Biochemist: An exposed tyrosine sits on a loop beside a run of acidic residues in our target, a probable Brix domain-containing ribosomal biogenesis protein from Methanohalophilus.

The target sequence is: MLISSSRSPSPPTRTLCKYLASFFNCEYVTRGKSGLEDILYGMDAETLLIVGQYHGNPASMTFLDSEGQQQLSIWMNVVFYDKPKKSSSKDSMPSIKGSGKLAGFLADLLPEGNNNSRCSIQVADDLMSFYCNGNNLFNLKIKGFKTTDD

The starting minibinder, 93 residues long, is: DRFRTFTPEEIEQIRRENRENAEYMARVIGEAPLSGEDRERFRARLDAIAENAPARLDELVGQGATARKINRAMSFPRRQLRKLERDVERAAQ

Folding the sequences together gives this model.
Amino acid sequence: MLISSSRSPSPPTRTLCKYLASFFNCEYVTRGKSGLEDILYGMDAETLLIVGQYHGNPASMTFLDSEGQQQLSIWMNVVFYDKPKKSSSKDSMPSIKGSGKLAGFLADLLPEGNNNSRCSIQVADDLMSFYCNGNNLFNLKIKGFKTTDD
Amino acid sequence: DRFRTFTPEEIEQIRRENRENAEYMARVIGEAPLSGEDRERFRARLDAIAENAPARLDELVGQGATARKINRAMSFPRRQLRKLERDVERAAQ
């Protein structure tokens, strides 16, 4: 997975991108003056995550396939608690936990984690909570989400 | 059905398409008026794509992945091949 943002990201928008990249052990590419097509052209990943903002606050996550087709959009507020530690890249992908609609969509989009992962995402349709080593790092308070099937 | 999985026959069709796409690109690279250095470089890119696509398919099938997830994943090697074809054409000018 590759992570980027809308153009001219605010400090908290950049912070969320860095937190997500650290949490998923994937690359964050700064948007700069690049268009979406330029990012997709250079991407060596199956999925692109774009973090959007509203009035300088992180407000959306849009998952795109390798051809730039929107797969899932999430609208949310973020609450930061703790900074993800840079791992030695030995950690497995985080496990996705939850039984709601959003959890199913995320499990379908994201690489499968395992029980040996120190990190997990607890997913309800109104809340995503990001944990490593039992510590809650940040939360997304979900305002809504949409798929291509919806 | 969003949770539908592919049948073994449908998986074999995807394997066949991956092979046919790689064979087509091998012919394009072989027939294009390229330098020996460029031809070698493009062939190495093709070989990586042709190895990785079926390996990724096998991984997803082994995980019980949905047809939707497999289709999304297989769009990536197809995009890589389209990009490779454009780069070959550009180099052949």
């Amino acid at each position: 997975m590759l992570i980027s943002s809308s153009r001219s990201p605010s400090p908290p928008t950049r912070t969320l991108c860095k937190y997500l990249a650290s949490f998923f052990n994937c690359e964050y590419v700064t948007r700069g003056k690049s268009g979406l097509e330029d990012i997709l052209y250079g991407m060596d990943a199956e999925t692109l995550l774009i973090v959007g903002q509203y009035h300088g606050n992180p407000a959306s996550m849009t998952f795109l396939d390798s051809e730039g087709q929107q797969q899932l959009s999430i609208w949310m507020n973020v609450v930061f608690y703790d900074k993800p530690k840079k791992s030695s890249s030995k950690d497995s992908m985080p496990s996705i936990k939850g039984s709601g609609k959003l959890a199913g969509f995320l499990a379908d989009l994201l690489p499968e984690g395992n029980n040996n992962s120190r990190c997990s995402i607890q997913v309800a349709d109104d809340l995503m909570s990001f944990y490593c080593n039992g510590n809650n790092l940040f939360n997304l308070k979900i305002k809504g989400f949409k798929t291509t099937d919806d | 059905d969003r949770f539908r999985t592919f049948t073994p026959e449908e998986i074999e069709q995807i394997r066949r398409e991956n092979r046919e796409n790689a064979e087509y690109m091998a012919r394009v690279i072989g027939e294009a008026p390229l330098s020996g250095e460029d031809r070698e470089r493009f062939r190495a890119r093709l070989d990586a794509i042709a190895e990785n696509a079926p390996a990724r398919l096998d991984e997803l099938v082994g995980q019980g992945a949905t047809a939707r997830k497999i289709n999304r994943a297989m769009s990536f090697p197809r995009r890589q091949l389209r990009k490779l074809e454009r780069d070959v054409e550009r180099a052949a000018q």

How do they meet?

Structural biologist: Mostly through the binder's third helix, which runs from the target's Asp108 past Glu46 and Ser66 to that tyrosine, Tyr41. All structures and binding effects here are a prediction model's plausible guesses, not measurements.

Biochemist: The first round makes F76L in that helix, where Phe76 rests against the target's Asp44, Ala45, Glu46 and Ser66. What happens?

Structural biologist: Predicted affinity increases, and this becomes the running best. Leu76 keeps those neighbors but loses a backbone hydrogen bond to Ser66. The binder's Arg56 and Gln63 now reach target Glu112, and its Ala73 meets Glu46. Leucine seems sufficient to cover this patch, though the local contacts don't explain the gain.

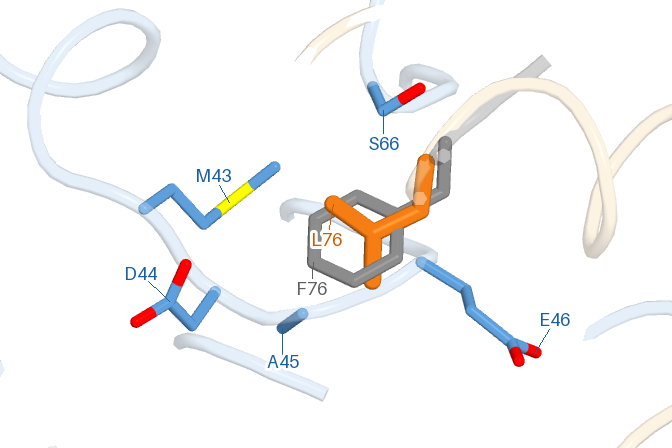
F76L beside target Asp44, Ala45, Glu46 and Ser66, with the old side chain gray, the new one orange and target residues blue. Dashes in these pictures mark polar contacts in a single prediction; the discussion ignores those that don't recur across predictions.

Biochemist: Next come L60Y and L76F. Leu60, in the binder's second helix, grazes target Glu112, while Leu76 covers the patch you just described.

Structural biologist: Predicted affinity decreases sharply, so the pair is dropped. The binder can no longer be placed with confidence. Since Phe76 merely restores the starting residue, suspicion falls on the bulky tyrosine.

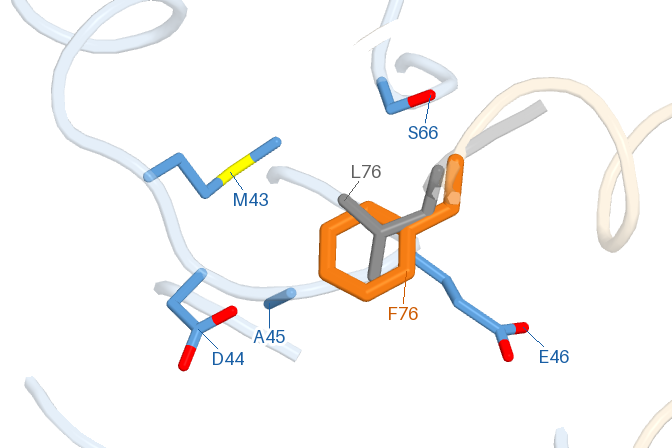
L76F near target Asp44, Ala45, Glu46 and Ser66.

Biochemist: What about T66K? Thr66 lies in a binder loop and hydrogen bonds to target Asp108.

Structural biologist: That is computed to be unfavorable, and threonine stays. Lys66 finds no lasting partner. Its charge should suit an aspartate, but the long, flexible chain may miss what a short hydroxyl can reach.

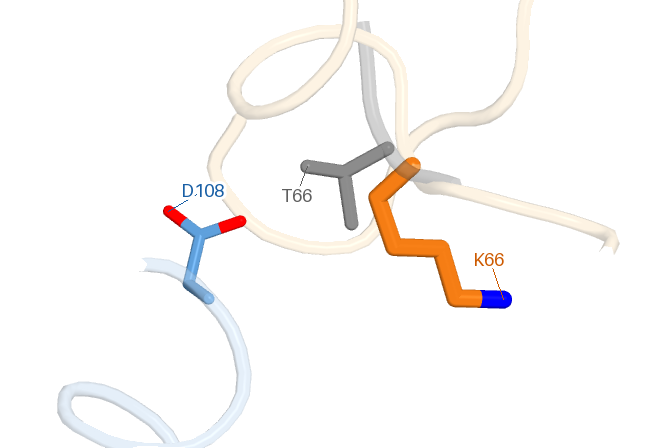
T66K beside target Asp108.

Biochemist: Round four combines R2E and S75A. Arg2, in a binder loop, touches target Phe105 and forms a salt bridge with Asp149. Ser75, in the third helix, brushes target Ser66 and Glu67.

Structural biologist: Predicted affinity is essentially unchanged, and neither is kept. Glu2 still touches Phe105 but brings a like charge near Asp149. Ala75 contacts Glu67 and bonds to Ser66 through its backbone, while binder Phe3 gains target Gly104. Small gains and losses may cancel.

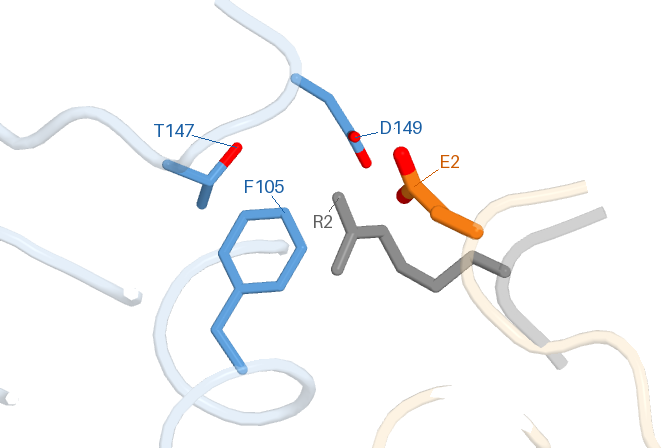
R2E near target Phe105, Thr147 and Asp149.

Biochemist: And Q63L with K69G? Gln63, in the second helix, lies against target Glu112. Lys69, in the third, pairs with that glutamate and touches Asp108.

Structural biologist: Together they are computed to be strongly unfavorable and are discarded. No reliable binding arrangement emerges. Removing polar partners of Glu112 could matter, and glycine can loosen a helix, but I can't separate the mutations.

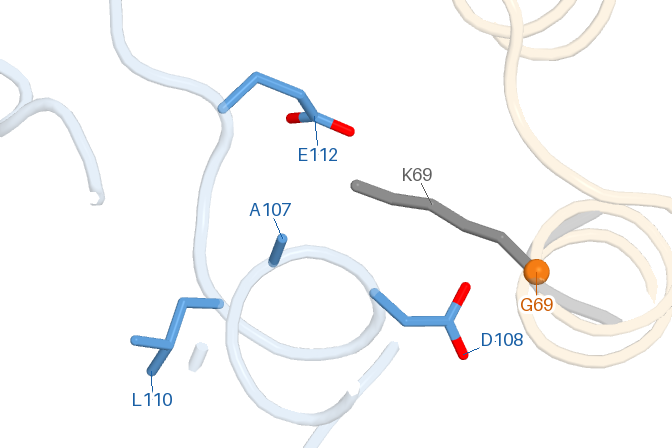
K69G overlaid on the earlier design's pose, near target Asp108, Leu110 and Glu112.

Biochemist: Round six makes R79A and K83M in the third helix. Arg79 touches target Leu40 and Ser66 and hydrogen bonds to the Leu40 backbone. Lys83 leans on Tyr41.

Structural biologist: The pair is computed to be favorable and joins the running best. Ala79 keeps Ser66, and Met83 covers target Tyr41 and Gly42. Binder Ser75 settles against Asp65 and Glu67 and bonds to the Ser66 backbone, although the Glu112 contacts disappear. Trading long charged chains for nonpolar ones may seat the helix better, with neither mutation credited alone.

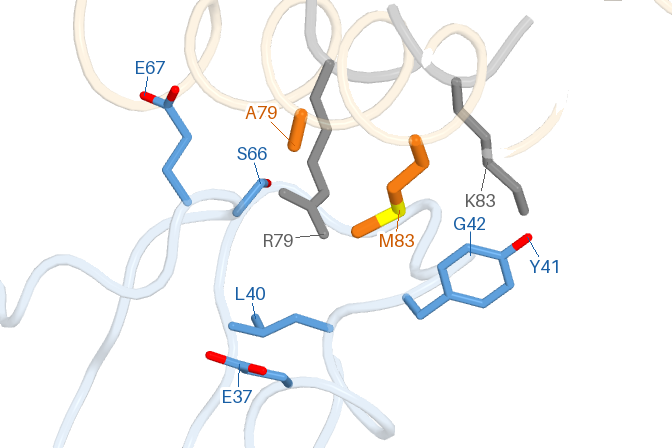
R79A and K83M near target Leu40, Tyr41, Gly42 and Ser66.

Biochemist: What does R2E do by itself? In this design, Arg2 simply rests on target Phe105.

Structural biologist: It is computed to be neutral, so arginine remains. Glu2 holds that contact and sits near Asp149, and binder Phe3 again meets Gly104. Charge seems to matter little here.

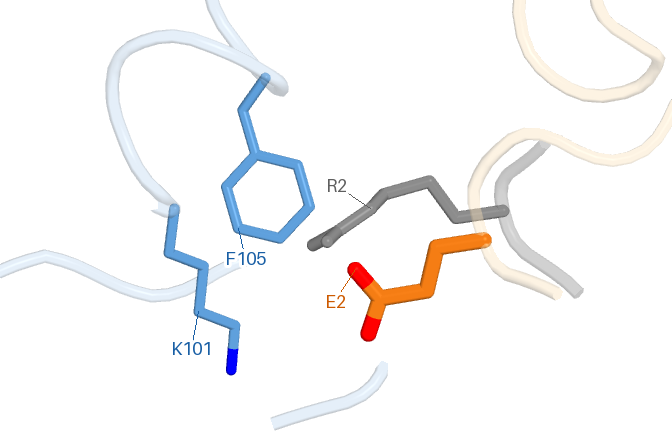
R2E beside target Lys101 and Phe105.

Biochemist: Then M83F, replacing the methionine that covers target Tyr41 and Gly42?

Structural biologist: Predicted affinity increases, and Phe83 is carried forward. It lies against Leu40 and Tyr41, and binder Asp87 also closes onto the tyrosine, though Thr66 loses its bond to target Asp108. A broad, rigid ring probably buries this exposed hydrophobic surface better than a flexible chain does.

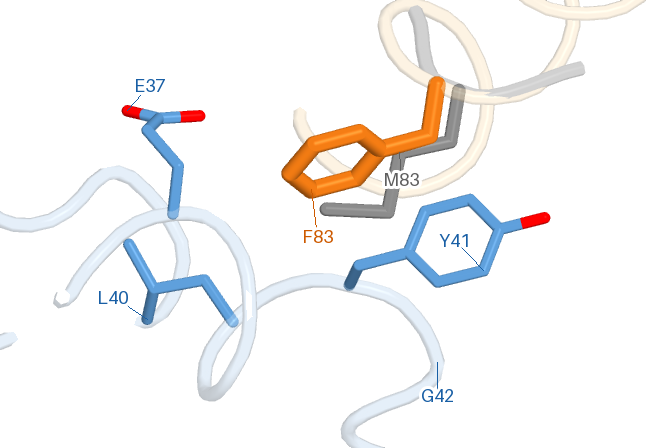
M83F near target Leu40, Tyr41 and Gly42.

Biochemist: Round nine is R56K. Arg56 reaches from the second helix to form a salt bridge with target Glu46.

Structural biologist: Here predicted affinity decreases, so arginine is retained. Lys56 preserves the bridge, and binder Arg68 gains one with Asp108. However, the binder's Ala73 and Leu76 lose Glu46, and its Arg72 loses Gln71. Arginine's wider, flat head may hold the glutamate where the third helix can reach it.

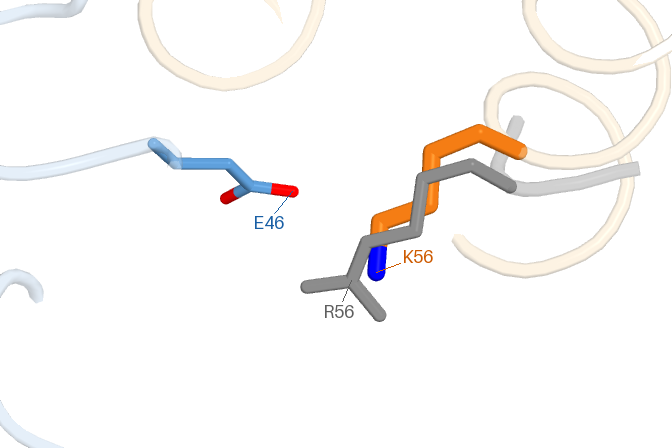
R56K beside target Glu46.

Biochemist: How about S75A with F83K? Ser75 touches target Asp65 and Glu67 and bonds to the Ser66 backbone, while Phe83 covers Leu40 and Tyr41.

Structural biologist: The combination is computed to be unfavorable and is set aside. Ala75 keeps its neighbors without the hydrogen bond. Lys83 touches Tyr41 and bonds to its backbone, but gives up Leu40. New polar contacts from the binder's Arg72, Arg82 and Arg90 apparently don't compensate.

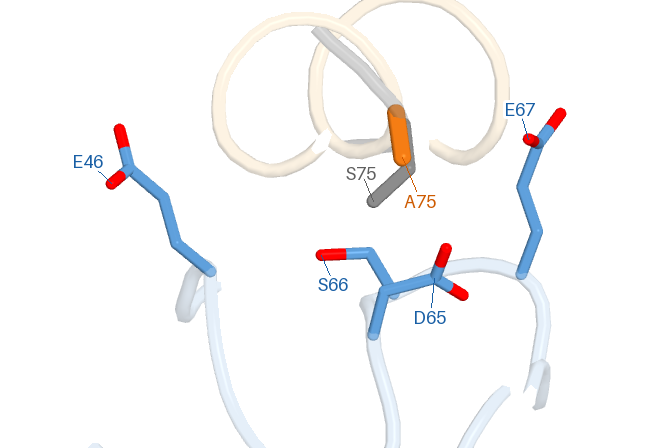
S75A near target Asp65, Ser66 and Glu67.

Biochemist: Round eleven puts R2E into the current design, where Arg2 only skims target Gly100, Lys101, Gly104 and Phe105.

Structural biologist: Predicted affinity holds about level, and the running best stands. Glu2 contacts Phe105, binder Phe3 meets Gly104 and Phe105, and binder Thr66 regains Asp108, while Arg68 leaves Phe105. This edge of the interface seems to exchange contacts at little cost.

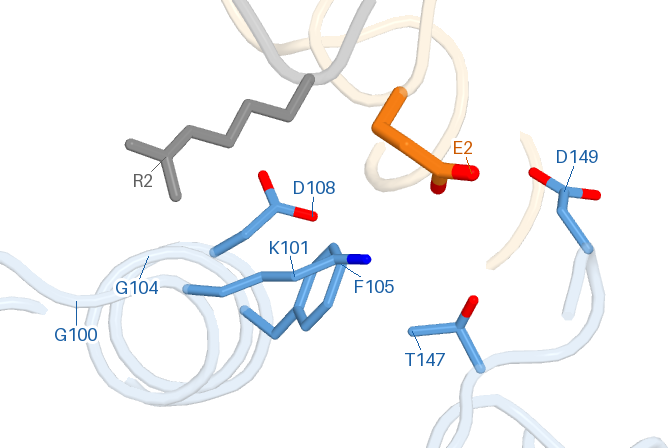
R2E near target Gly100, Lys101, Gly104 and Phe105.

Biochemist: And F83I, swapping the ring on target Leu40 and Tyr41 for a branched chain?

Structural biologist: Predicted affinity decreases, so phenylalanine stays. Ile83 reaches Tyr41 but not Leu40, although binder Thr66 bonds to Asp108 and binder Arg82 pairs with Glu67. Hydrophobicity alone looks insufficient, and reach and shape probably count too.

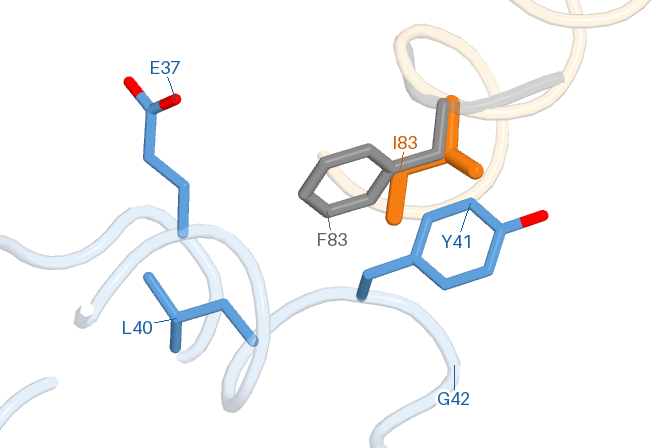
F83I beside target Leu40, Tyr41 and Gly42.

Biochemist: Next are Q63I and D87T. Gln63 now has no stable target contact, while Asp87, in the third helix, touches Tyr41 and hydrogen bonds to it.

Structural biologist: There is a large decrease in predicted affinity, and both are rejected. The binder's placement is too uncertain to read contacts. Losing a carboxylate that can accept the tyrosine's hydrogen bond is one possible cause, and branched isoleucine disturbing the second helix is another.

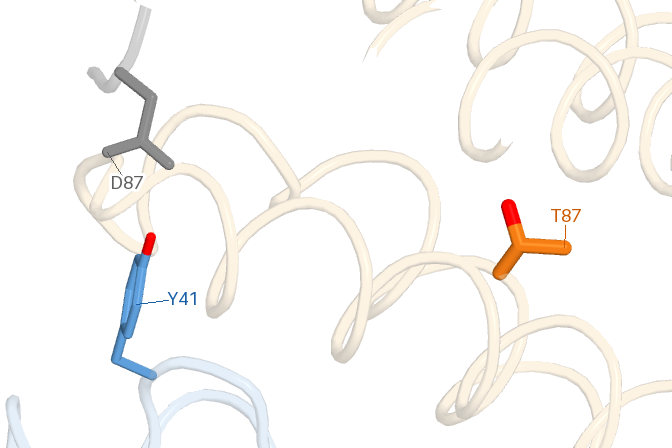
D87T overlaid on the earlier design's pose, beside target Tyr41.

Biochemist: What of R78Y with F83M? Arg78, also in the third helix, lies along target Glu67 in a salt bridge, and Phe83 sits on Leu40 and Tyr41.

Structural biologist: That is computed to be highly unfavorable, leaving the running best in place. Tyr78 has no steady partner, and Met83 retains only Tyr41. Contacts with target Glu112 return, but binder Ser75 loses Asp65 and binder Arg72 loses Gln71. Methionine already ranks below phenylalanine, and the missing charge pair plausibly adds to the cost.

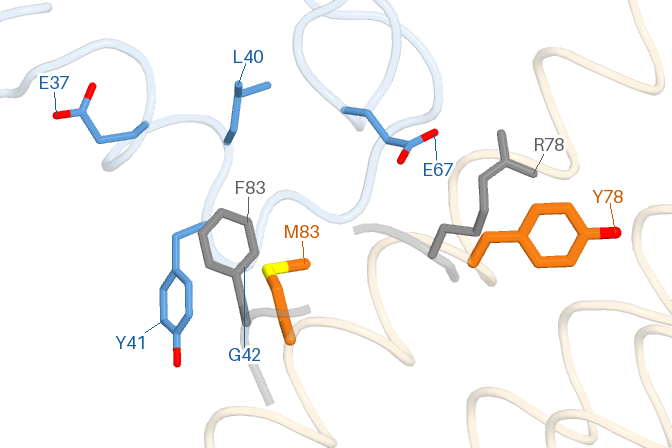
F83M and R78Y near target Leu40, Tyr41 and Glu67.

Biochemist: Round fifteen is L76F alone. Leu76 still contacts target Asp44, Ala45, Glu46 and Ser66.

Structural biologist: Predicted affinity barely moves, and leucine is kept. Phe76 touches the same residues, while binder Ala73 loses Glu46. Leucine's earlier advantage therefore seems to depend on the surrounding interface.

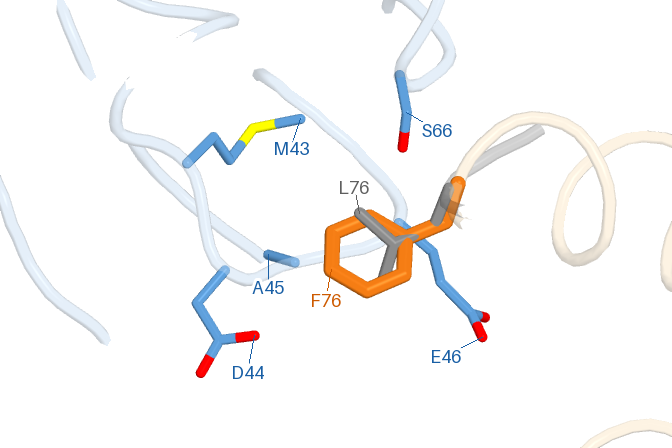
L76F beside target Asp44, Ala45, Glu46 and Ser66.

Biochemist: And S75A with F83W? Again, Ser75 bonds to the target's Ser66 backbone between Asp65 and Glu67, and Phe83 covers Leu40 and Tyr41.

Structural biologist: The pair is computed to be roughly neutral and isn't adopted. Ala75 loses the bond but keeps its packing, and Trp83 lies against target Glu37 and Tyr41. Since the same alanine fares worse alongside Lys83, the comparison suggests that position 83 benefits from an aromatic ring.

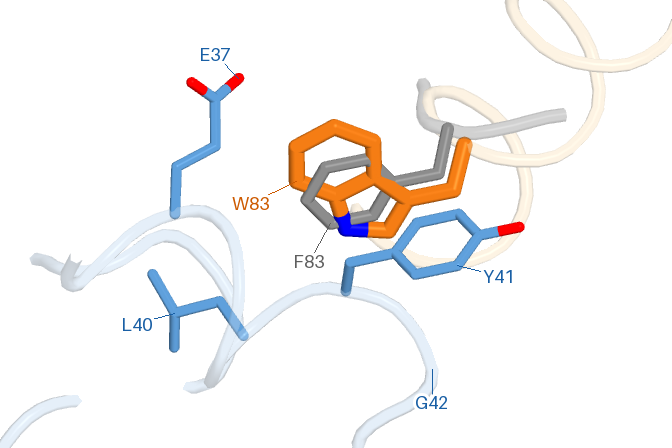
F83W near target Glu37, Leu40 and Tyr41.

Biochemist: What happens with K69Y and R82M, both in the third helix? Lys69 lightly touches target Asp108, and Arg82 forms a salt bridge with Glu37.

Structural biologist: Predicted affinity decreases steeply, and neither is carried forward. There is no trustworthy pose to inspect. Removing positive charges facing an acidic surface may be responsible, but either mutation could dominate.

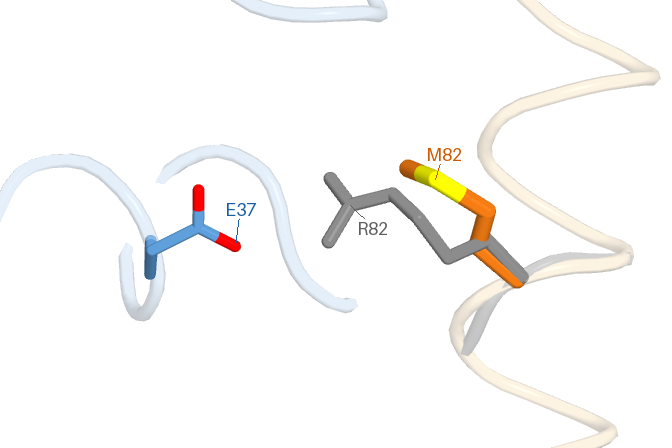
R82M overlaid on the earlier design's pose, beside target Glu37.

Biochemist: So which design comes out best overall?

Structural biologist: The one from round eight, with Leu76, Ala79 and Phe83. Its predicted affinity is far above that of the start, and its interface is modelled with confidence.

Its sequence is: DRFRTFTPEEIEQIRRENRENAEYMARVIGEAPLSGEDRERFRARLDAIAENAPARLDELVGQGATARKINRAMSLPRAQLRFLERDVERAAQ

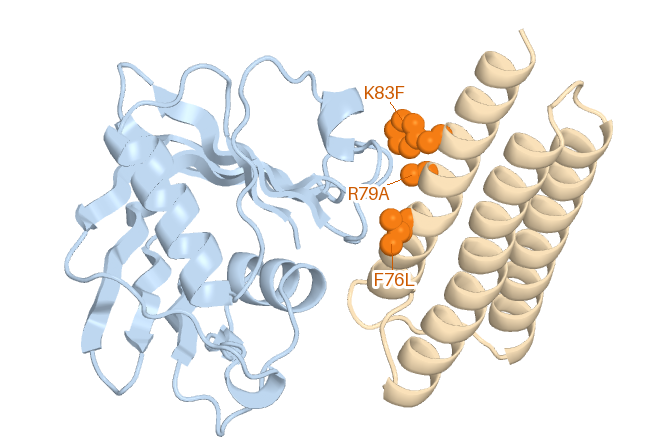
The final complex, with the target pale blue, the binder pale orange and side chains that differ from the start as orange spheres.

Biochemist: What does this target want from a binder, then?

Structural biologist: The predictions favor a helix with nonpolar contacts flanked by arginines. At binder position 83 they prefer an aromatic ring against target Tyr41, with Asp87 nearby to hydrogen bond to it. Leucine or phenylalanine at 76 covers the loop around target Ala45, alanine suits 79, and a small residue fits 75. The binder's Arg56, Arg68, Arg78 and Arg82 pair with the target's Glu46, Asp149, Glu67 and Glu37, respectively, while its Arg72 bonds to the Asp108 backbone. Position 2 accepts either charge.

They disfavor lysine at 56 or 66, and lysine, methionine or isoleucine in place of the ring at 83. Tyrosine at 60 and the replacements tried for Gln63, Lys69, Arg78, Arg82 and Asp87 also look risky, although that evidence comes only from paired mutations.